The target is a DUF86 domain-containing protein from Coriobacteriia.

Target sequence: MKTDIYRLERVSAIGHQLLSVVAQEGINQEAIMEDFKLQWMVATPLFDIGEQVNCLSDELIASYADQPWSSIAGLRHRLVHNYEGTNWRMIGAVIEQELPLFIARVDEILQELRSA

Starting antibody Fv, numbered sequentially along each chain: VH: QVQLQQSGAELMKPGASVKISCKATGYDFESDFMEWVKQRPGHGLEWIGEIYVLFGTTNYNEKFKGKATFTADTSSNTAYMQLSSLTSEDSAVYYCARLTSTKKVSGIYWGQGTSVTVSS VL: DIKMTQSPSSMYASLGERVTITCKASQDISNYLSWFQQKPGKSPKTLIYRASNLKDGVPSRFSGSGSGQDYSLTISSLEYEDMGIYYCLQTRGGPETFGSGTKLEIK

Predicted complex (target, then binder):
């Protein structure tokens, strides 16, 4: 549980930093598809989030089964190949549509875990 | 080999619903969107929409909102499209497809098509 | 929506003839364009992806060119098996859109 809290704190910090940059720079799915610098910028944080989620305990995953933990962890497999083979349309959709909801829920889970 | 195997032809009555399946093999089912396309004689090809399989998120062409509903079952690697409130305008061949390519790889594959006939 | 204007709508050509089919997008689609061939009763078959890349197994007489808004499919020397309907598709932005098709028949 302490290790889970640490990992979720890392997920929250990395996620908020990425989402803040995306919002401030007006980065959308189309921009990510076309710009290798943006591809570099988003790939590492998403991979790290996936790694942290992959290491969460089964107990935590079962307690919050409404979240797409396996899908988030699976991002590692979609980012570890060469950048030219990566489906950047998919990655852009994750950042625009899925990541904000996930990070907001991680913050709620952290609040709950810290109060217990 | 990537293959998209669709369910068989359907003969339907007006007002009914139909569910078409599309079983994917030969690639990571969660690595891409699954697209749905309608083809009627004289109307060409129309993009119905897509499902982002990894998360289950859907994106519909506005023309088909309320008509089509997409789902996916990652345990069986099968995508589904349901068409509701069928009319004669829904008589067509429907394809599942992957339509996205990267710089180095064609990710474009088509199912064999499913004919839906709605008798008036 | 990105509109795809495909021309001609139909054509007749002779064996061995050079054939060119064009698609014009209503806005820049950055080479997110594919070409398909469809024969009666069959699903579409991909010929070209990302504007100019020949899909594996497609004869080298097929080629794609263009950029921005203007794209072409060329058959360098028409063969009997090339008869069918050809479509372009843009996948730059949603909704994804097809050209209206070109029916190619052999004299």
């Amino acid at each position: 549980m302490k290790t889970d809290i640490y990992r979720l704190e890392r997920v929250s910090a990395i996620g908020h930093q990425l989402l803040s940059v995306v919002a401030q720079e007006g980065i959308n799915q189309e921009a990510i598809m076309e710009d290798f610098k943006l591809q570099w910028m988003v790939a590492t944080p998403l991979f790290d989030i996936g790694e942290q989620v992959n290491c969460l305990s089964d107990e935590l995953i079962a307690s919050y089964a409404d979240q797409p933990w396996s899908s988030i962890a699976g991002l590692r497999h979609r980012l570890v190949h060469n950048y030219e083979g990566t489906n950047w349309r998919m990655i852009g959709a994750v950042i625009e549509q899925e990541l904000p909801l996930f990070i907001a829920r991680v913050d709620e889970i952290l609040q709950e875990l810290r109060s217990a | 080999q990537v293959q998209l195997q669709q369910s068989g032809a359907e003969l339907m009555k007006p007002g009914a619903s139909v569910k078409i399946s599309c079983k994917a093999t030969g690639y990571d089912f969660e690595s891409d969107f699954m697209e749905w396309v309608k083809q009627r004689p004289g109307h060409g090809l129309e993009w119905i929409g897509e499902i982002y399989v990894l998360f289950g998120t859907t994106n519909y062409n506005e023309k088909f909102k309320g008509k089509a509903t997409f789902t996916a079952d990652t345990s069986s690697n099968t995508a589904y499209m349901q068409l509701s409130s069928l009319t004669s305008e829904d008589s067509a061949v429907y394809y599942c497809a992957r339509l996205t390519s990267t710089k180095k790889v064609s990710g474009i594959y088509w199912g064999q098509g499913t004919s839906v006939t709605v008798s008036s | 929506d990105i509109k795809m204007t495909q021309s001609p709508s139909s054509m007749y050509a002779s064996l061995g003839e050079r054939v060119t089919i064009t698609c014009k997008a209503s806005q820049d689609i950055s080479n997110y364009l594919s070409w398909f061939q469809q024969k009666p009763g069959k699903s579409p078959k991909t010929l070209i992806y990302r504007a100019s890349n020949l899909k594996d197994g497609v004869p080298s007489r097929f080629s794609g060119s263009g950029s921005g808004q203007d794209y072409s499919l060329t058959i360098s020397s028409l063969e009997y098996e090339d008869m069918g309907i050809y479509y372009c598709l843009q996948t730059r932005g949603g909704p994804e859109t097809f050209g209206s098709g070109t029916k190619l028949e052999i004299k």

All structures and binding outcomes here are computer predictions, not measurements.

Round 1 tries VH S31R/F33H with VL S30E/E96Q, and the design comes out far behind in the prediction. Originally, VH Phe33 rests against target Arg89 and Met90, VL Glu96 pairs with Arg89, and the VH Ser31 backbone hydrogen-bonds to target Asn87. The variant cannot be placed reliably, so no single replacement can be blamed. The starting design remains the current lead.

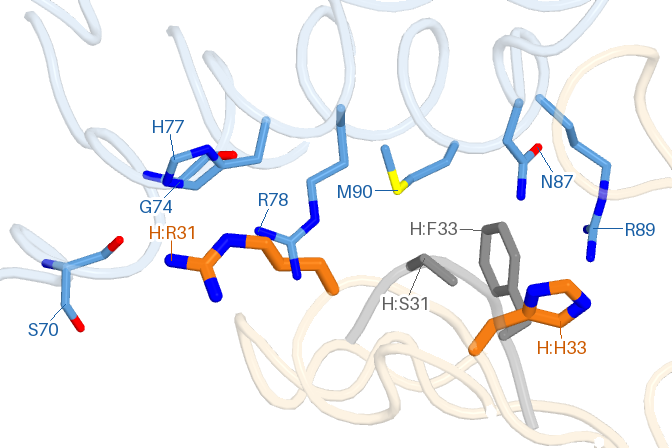
VH S31R/F33H, laid onto the earlier pose near target Arg78, Asn87, Arg89 and Met90, with old side chains gray, new ones orange and target residues blue. Here and below, any dashes link polar atoms that lie close in one sampled model; the text counts only contacts that most of the models share.

Round 2, VH L54V, makes the modelled interaction much weaker and is dropped. In CDR-H2, Leu54 lies against target Ser71 and Arg78 and hydrogen-bonds to Ser71 through its backbone. Valine yields no dependable pose, perhaps because it lacks leucine's reach.

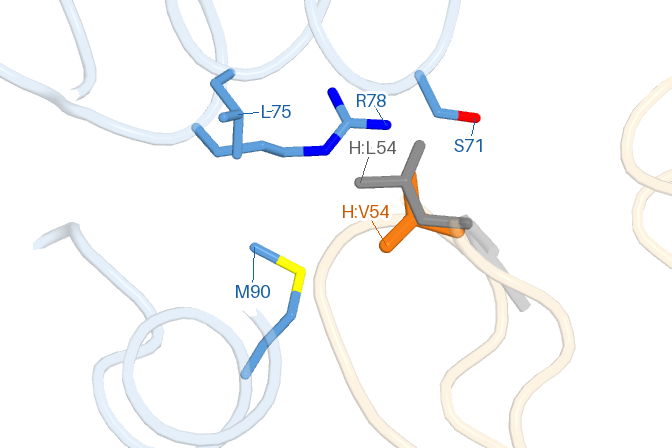
VH L54V with target Ser71, Leu75, Arg78 and Met90.

In round 3, VH L54G is predicted to be harmful, though less so than valine, and is discarded. The pose is again uncertain. Both replacements shorten the side chain, suggesting that leucine's packing matters, but the contacts do not explain why glycine costs less.

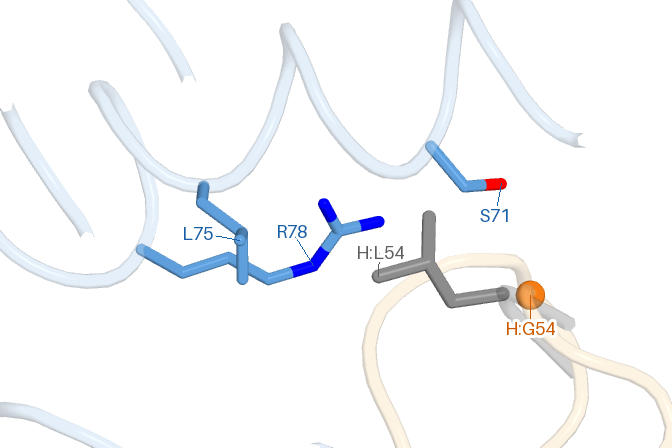
VH L54G with target Ser71, Leu75 and Arg78.

Round 4 makes VH E30L, which comes out ahead in the prediction and becomes the current lead. This CDR-H1 position trades a salt bridge with target Arg78 for packing against it. Arginine's long aliphatic stem may suit leucine, while VH Asp28 still pairs with its charge. The gain comes despite losses elsewhere, including the bridge from VH Glu35 to target Arg89.

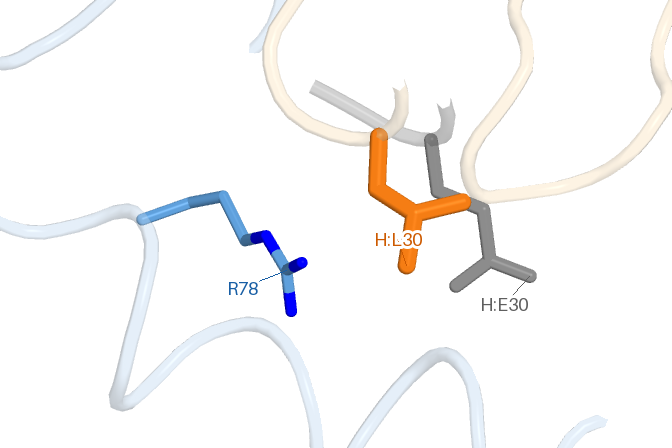
VH E30L with target Arg78.

Round 5 combines VH D28E with VL K55L, and the modelled interaction gets far weaker. VL Lys55 has no steady contact to lose, whereas VH Asp28 bridges to target Arg78. A longer acid might misalign that pair, but the variant has no reliable pose and the replacements are not tested separately. Neither is kept.

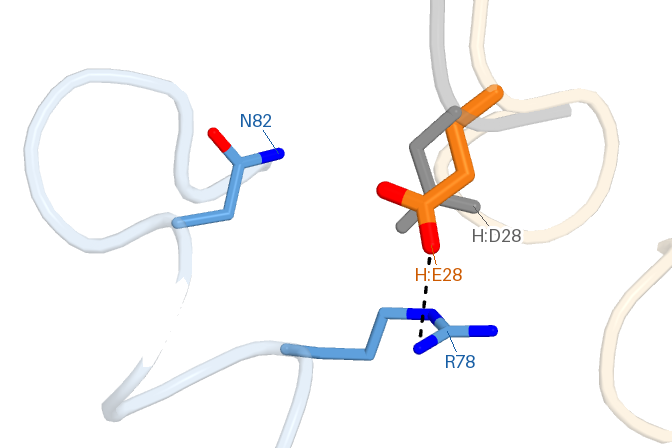
VH D28E with target Arg78 and Asn82.

With VH T57R/S101E in round 6, the modelled interaction gets stronger, and both join the current lead. VH Arg57 turns threonine's hydrogen bond with target Glu98 into a salt bridge with added packing. In CDR-H3, where Ser101 made no lasting contact, Glu101 pairs with target Arg89 and forms a backbone hydrogen bond with target Trp88. VH Glu50 loses its own bridge to Arg89. Both new charges complement the target, so either or both could be responsible.

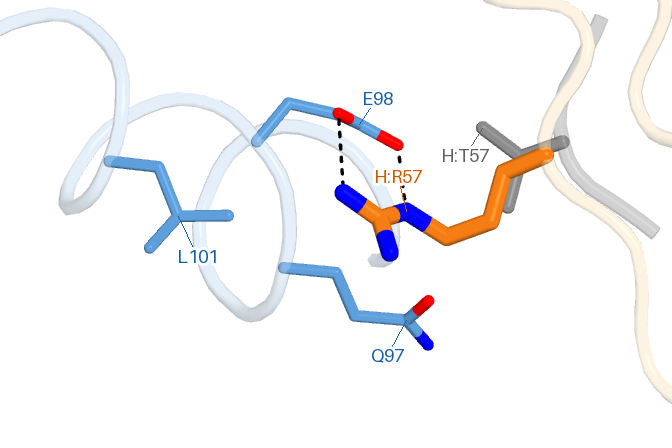
VH T57R with target Gln97, Glu98 and Leu101.

Round 7, VH F33Y/R57S/K104T with VL Y32R, is predicted to be harmless but no help, so the current lead stands. VH Tyr33 packs much as phenylalanine did, and VH Thr104 stays against target Glu84. VH Ser57 reduces the bridge with target Glu98 to a hydrogen bond, while VL Arg32 gains a bridge to target Glu34 but leaves target Met33. These gains and losses may cancel.

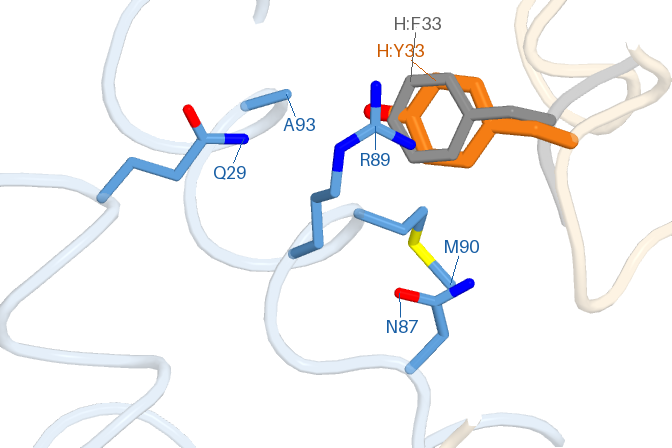
VH F33Y with target Asn87, Arg89, Met90 and Ala93.

Round 8 tests VH D32N, which falls behind in the prediction and is set aside. Asparagine retains aspartate's hydrogen bond to target Asn87, but neighbouring VH Ser31 loses its own, and packing on target Arg89 and Met90 thins. Although VH Glu35 and Glu50 regain their bridges to Arg89, the charged aspartate seems to seat CDR-H1 better.

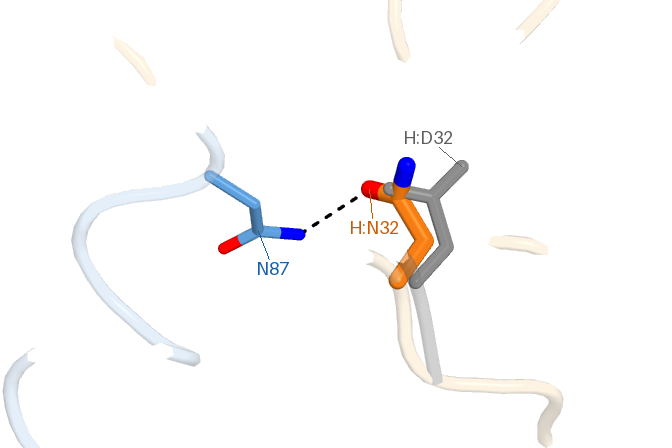
VH D32N with target Asn87.

In round 9, VH Y52N/K103P is predicted to be helpful and is carried forward. VH Asn52 gives up tyrosine's contacts with target Glu98 and only grazes target Met90 and Val94. VH Pro103 loses lysine's backbone hydrogen bond to target Glu84 but extends its packing from target Tyr83 and Glu84 to Trp88. VH Glu35 and Glu50 also bridge to target Arg89 again. Proline may stiffen CDR-H3 in a useful shape, though its share of the gain is unknown.

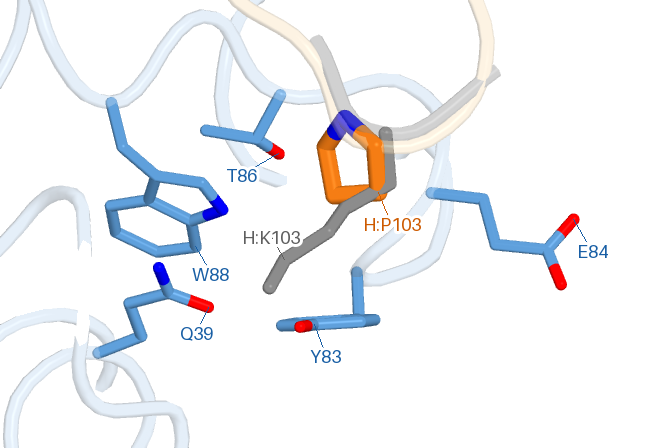
VH K103P with target Tyr83, Glu84 and Trp88.

Round 10 brings VH F33Y/T100E/G107K with VL E96F, and the design comes out ahead in the prediction, becoming the current lead. VH Tyr33 keeps the ring against target Arg89 and Met90, VH Glu100 and Lys107 make no steady target contact, and VL Phe96 gives up the bridge to Arg89. These contacts do little to explain the gain. It may be indirect, as VH Glu101 picks up a bridge to Arg89, VH Asn52 settles on Met90 and VL Arg92 pairs with target Glu34.

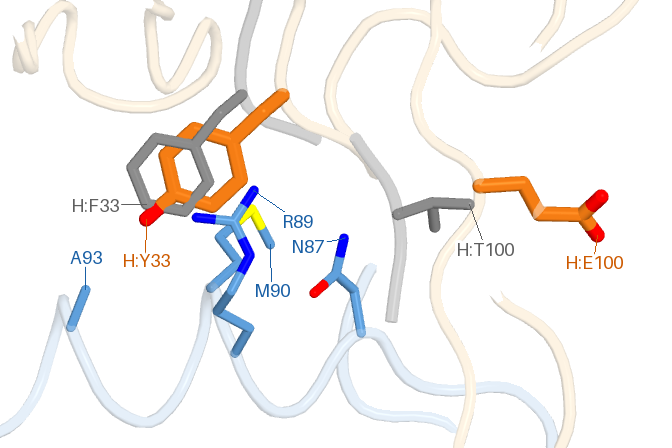
VH F33Y/T100E with target Asn87, Arg89, Met90 and Ala93.

Round 11, VH Y33K, is predicted to be very harmful and is not adopted. Tyrosine's packing on target Arg89 and Met90 gives way to glancing contacts, and both VH Glu35 and Glu50 lose their bridges to Arg89. Lysine probably suffers twice, lacking a broad ring and bringing positive charge close to the arginine.

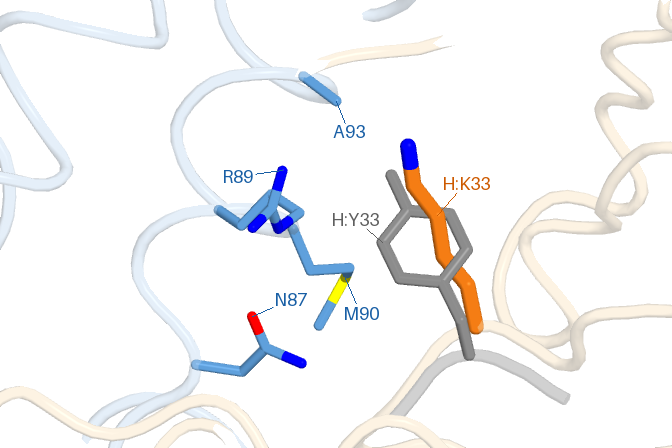
VH Y33K with target Asn87, Arg89, Met90 and Ala93.

The modelled interaction gets weaker with VH E50L in round 12, leaving the current lead unchanged. Glutamate paired with target Arg89, whereas leucine finds no steady partner, and the VH Glu35 bridge goes too. A new bridge from VH Lys104 to target Glu84 does not compensate, suggesting that the acids around Arg89 matter more.

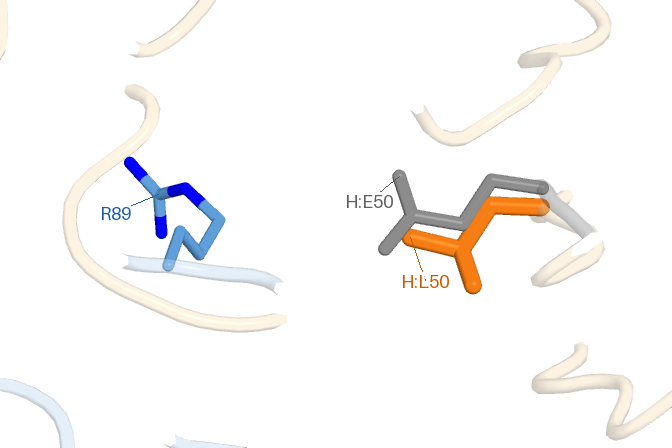
VH E50L with target Arg89.

Round 13 introduces VH Y33D/F55H with VL R92H/F96Y, which lands far behind in the prediction and is dropped. No trustworthy pose emerges. Besides losing the VH Tyr33 ring, it alters VH Phe55, which nestles among target Pro68, Ser71, Ile72, Val94 and Glu98, and VL Arg92, which pairs with target Glu30 and Glu34. Histidine, more polar than phenylalanine and mostly uncharged, may suit neither site, but the causes cannot be separated.

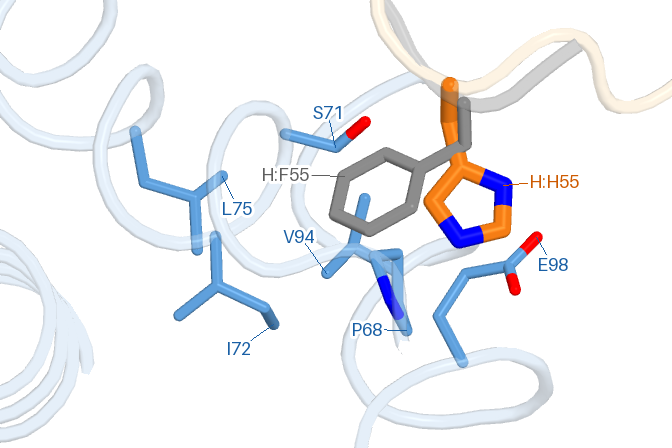
VH F55H, laid onto the earlier pose, with target Pro68, Ser71, Ile72, Val94 and Glu98.

Round 14 tries VH L30A/Y33F/E101Q with VL F96E, and the modelled interaction gets weaker, so none is kept. VH Ala30 only brushes target Arg78, and VH Gln101 abandons target Arg89 for target Met33. VH Phe33 preserves the ring packing and VL Glu96 restores a bridge to Arg89, making the first pair the likelier cause.

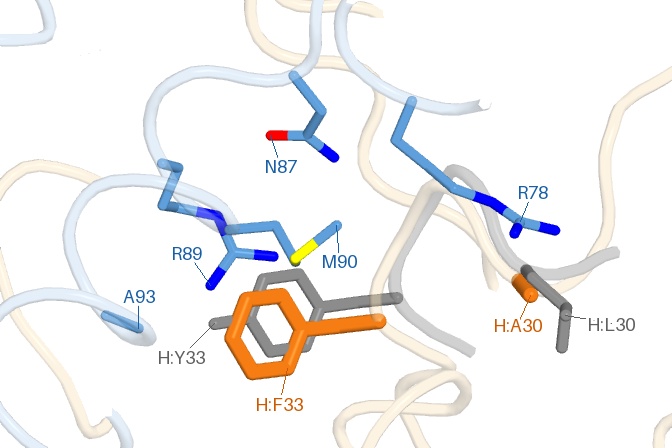
VH L30A/Y33F with target Arg78, Asn87, Arg89, Met90 and Ala93.

The best design is the one from round 10, which is far ahead of the start in the prediction and has a confidently modelled interface. It carries VH E30L/F33Y/Y52N/T57R/T100E/S101E/K103P/G107K and VL E96F.

Final sequence: VH: QVQLQQSGAELMKPGASVKISCKATGYDFLSDYMEWVKQRPGHGLEWIGEINVLFGRTNYNEKFKGKATFTADTSSNTAYMQLSSLTSEDSAVYYCARLEETPKVSKIYWGQGTSVTVSS VL: DIKMTQSPSSMYASLGERVTITCKASQDISNYLSWFQQKPGKSPKTLIYRASNLKDGVPSRFSGSGSGQDYSLTISSLEYEDMGIYYCLQTRGGPFTFGSGTKLEIK

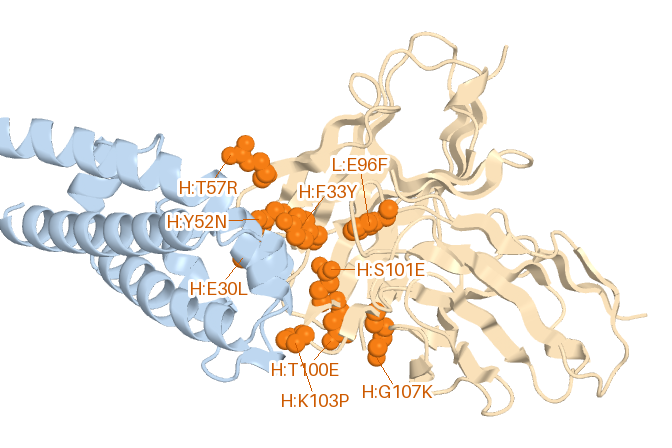
The final complex, with the target pale blue, the binder pale orange and side chains that differ from the start as orange spheres.

The predictions favor surrounding target Arg89 with acids at VH 35, 50 and 101, with phenylalanine or tyrosine at VH 33 covering Arg89 and Met90. At target Arg78 they favor VH Asp28 for charge and VH Leu30 for packing, and at target Asn87, VH Asp32. In CDR-H2, the preferred side chains are hydrophobic Leu54 and Phe55 around target Ser71, and positive Arg57 facing target Glu98. VH Pro103 against target Tyr83 and Trp88, and VL Arg92 against target Glu30 and Glu34, complete the interface, though support for these and several others comes only from combined replacements. The single replacements argue against shortening VH Leu54, neutralizing VH Asp32 or Glu50, and placing lysine at VH 33.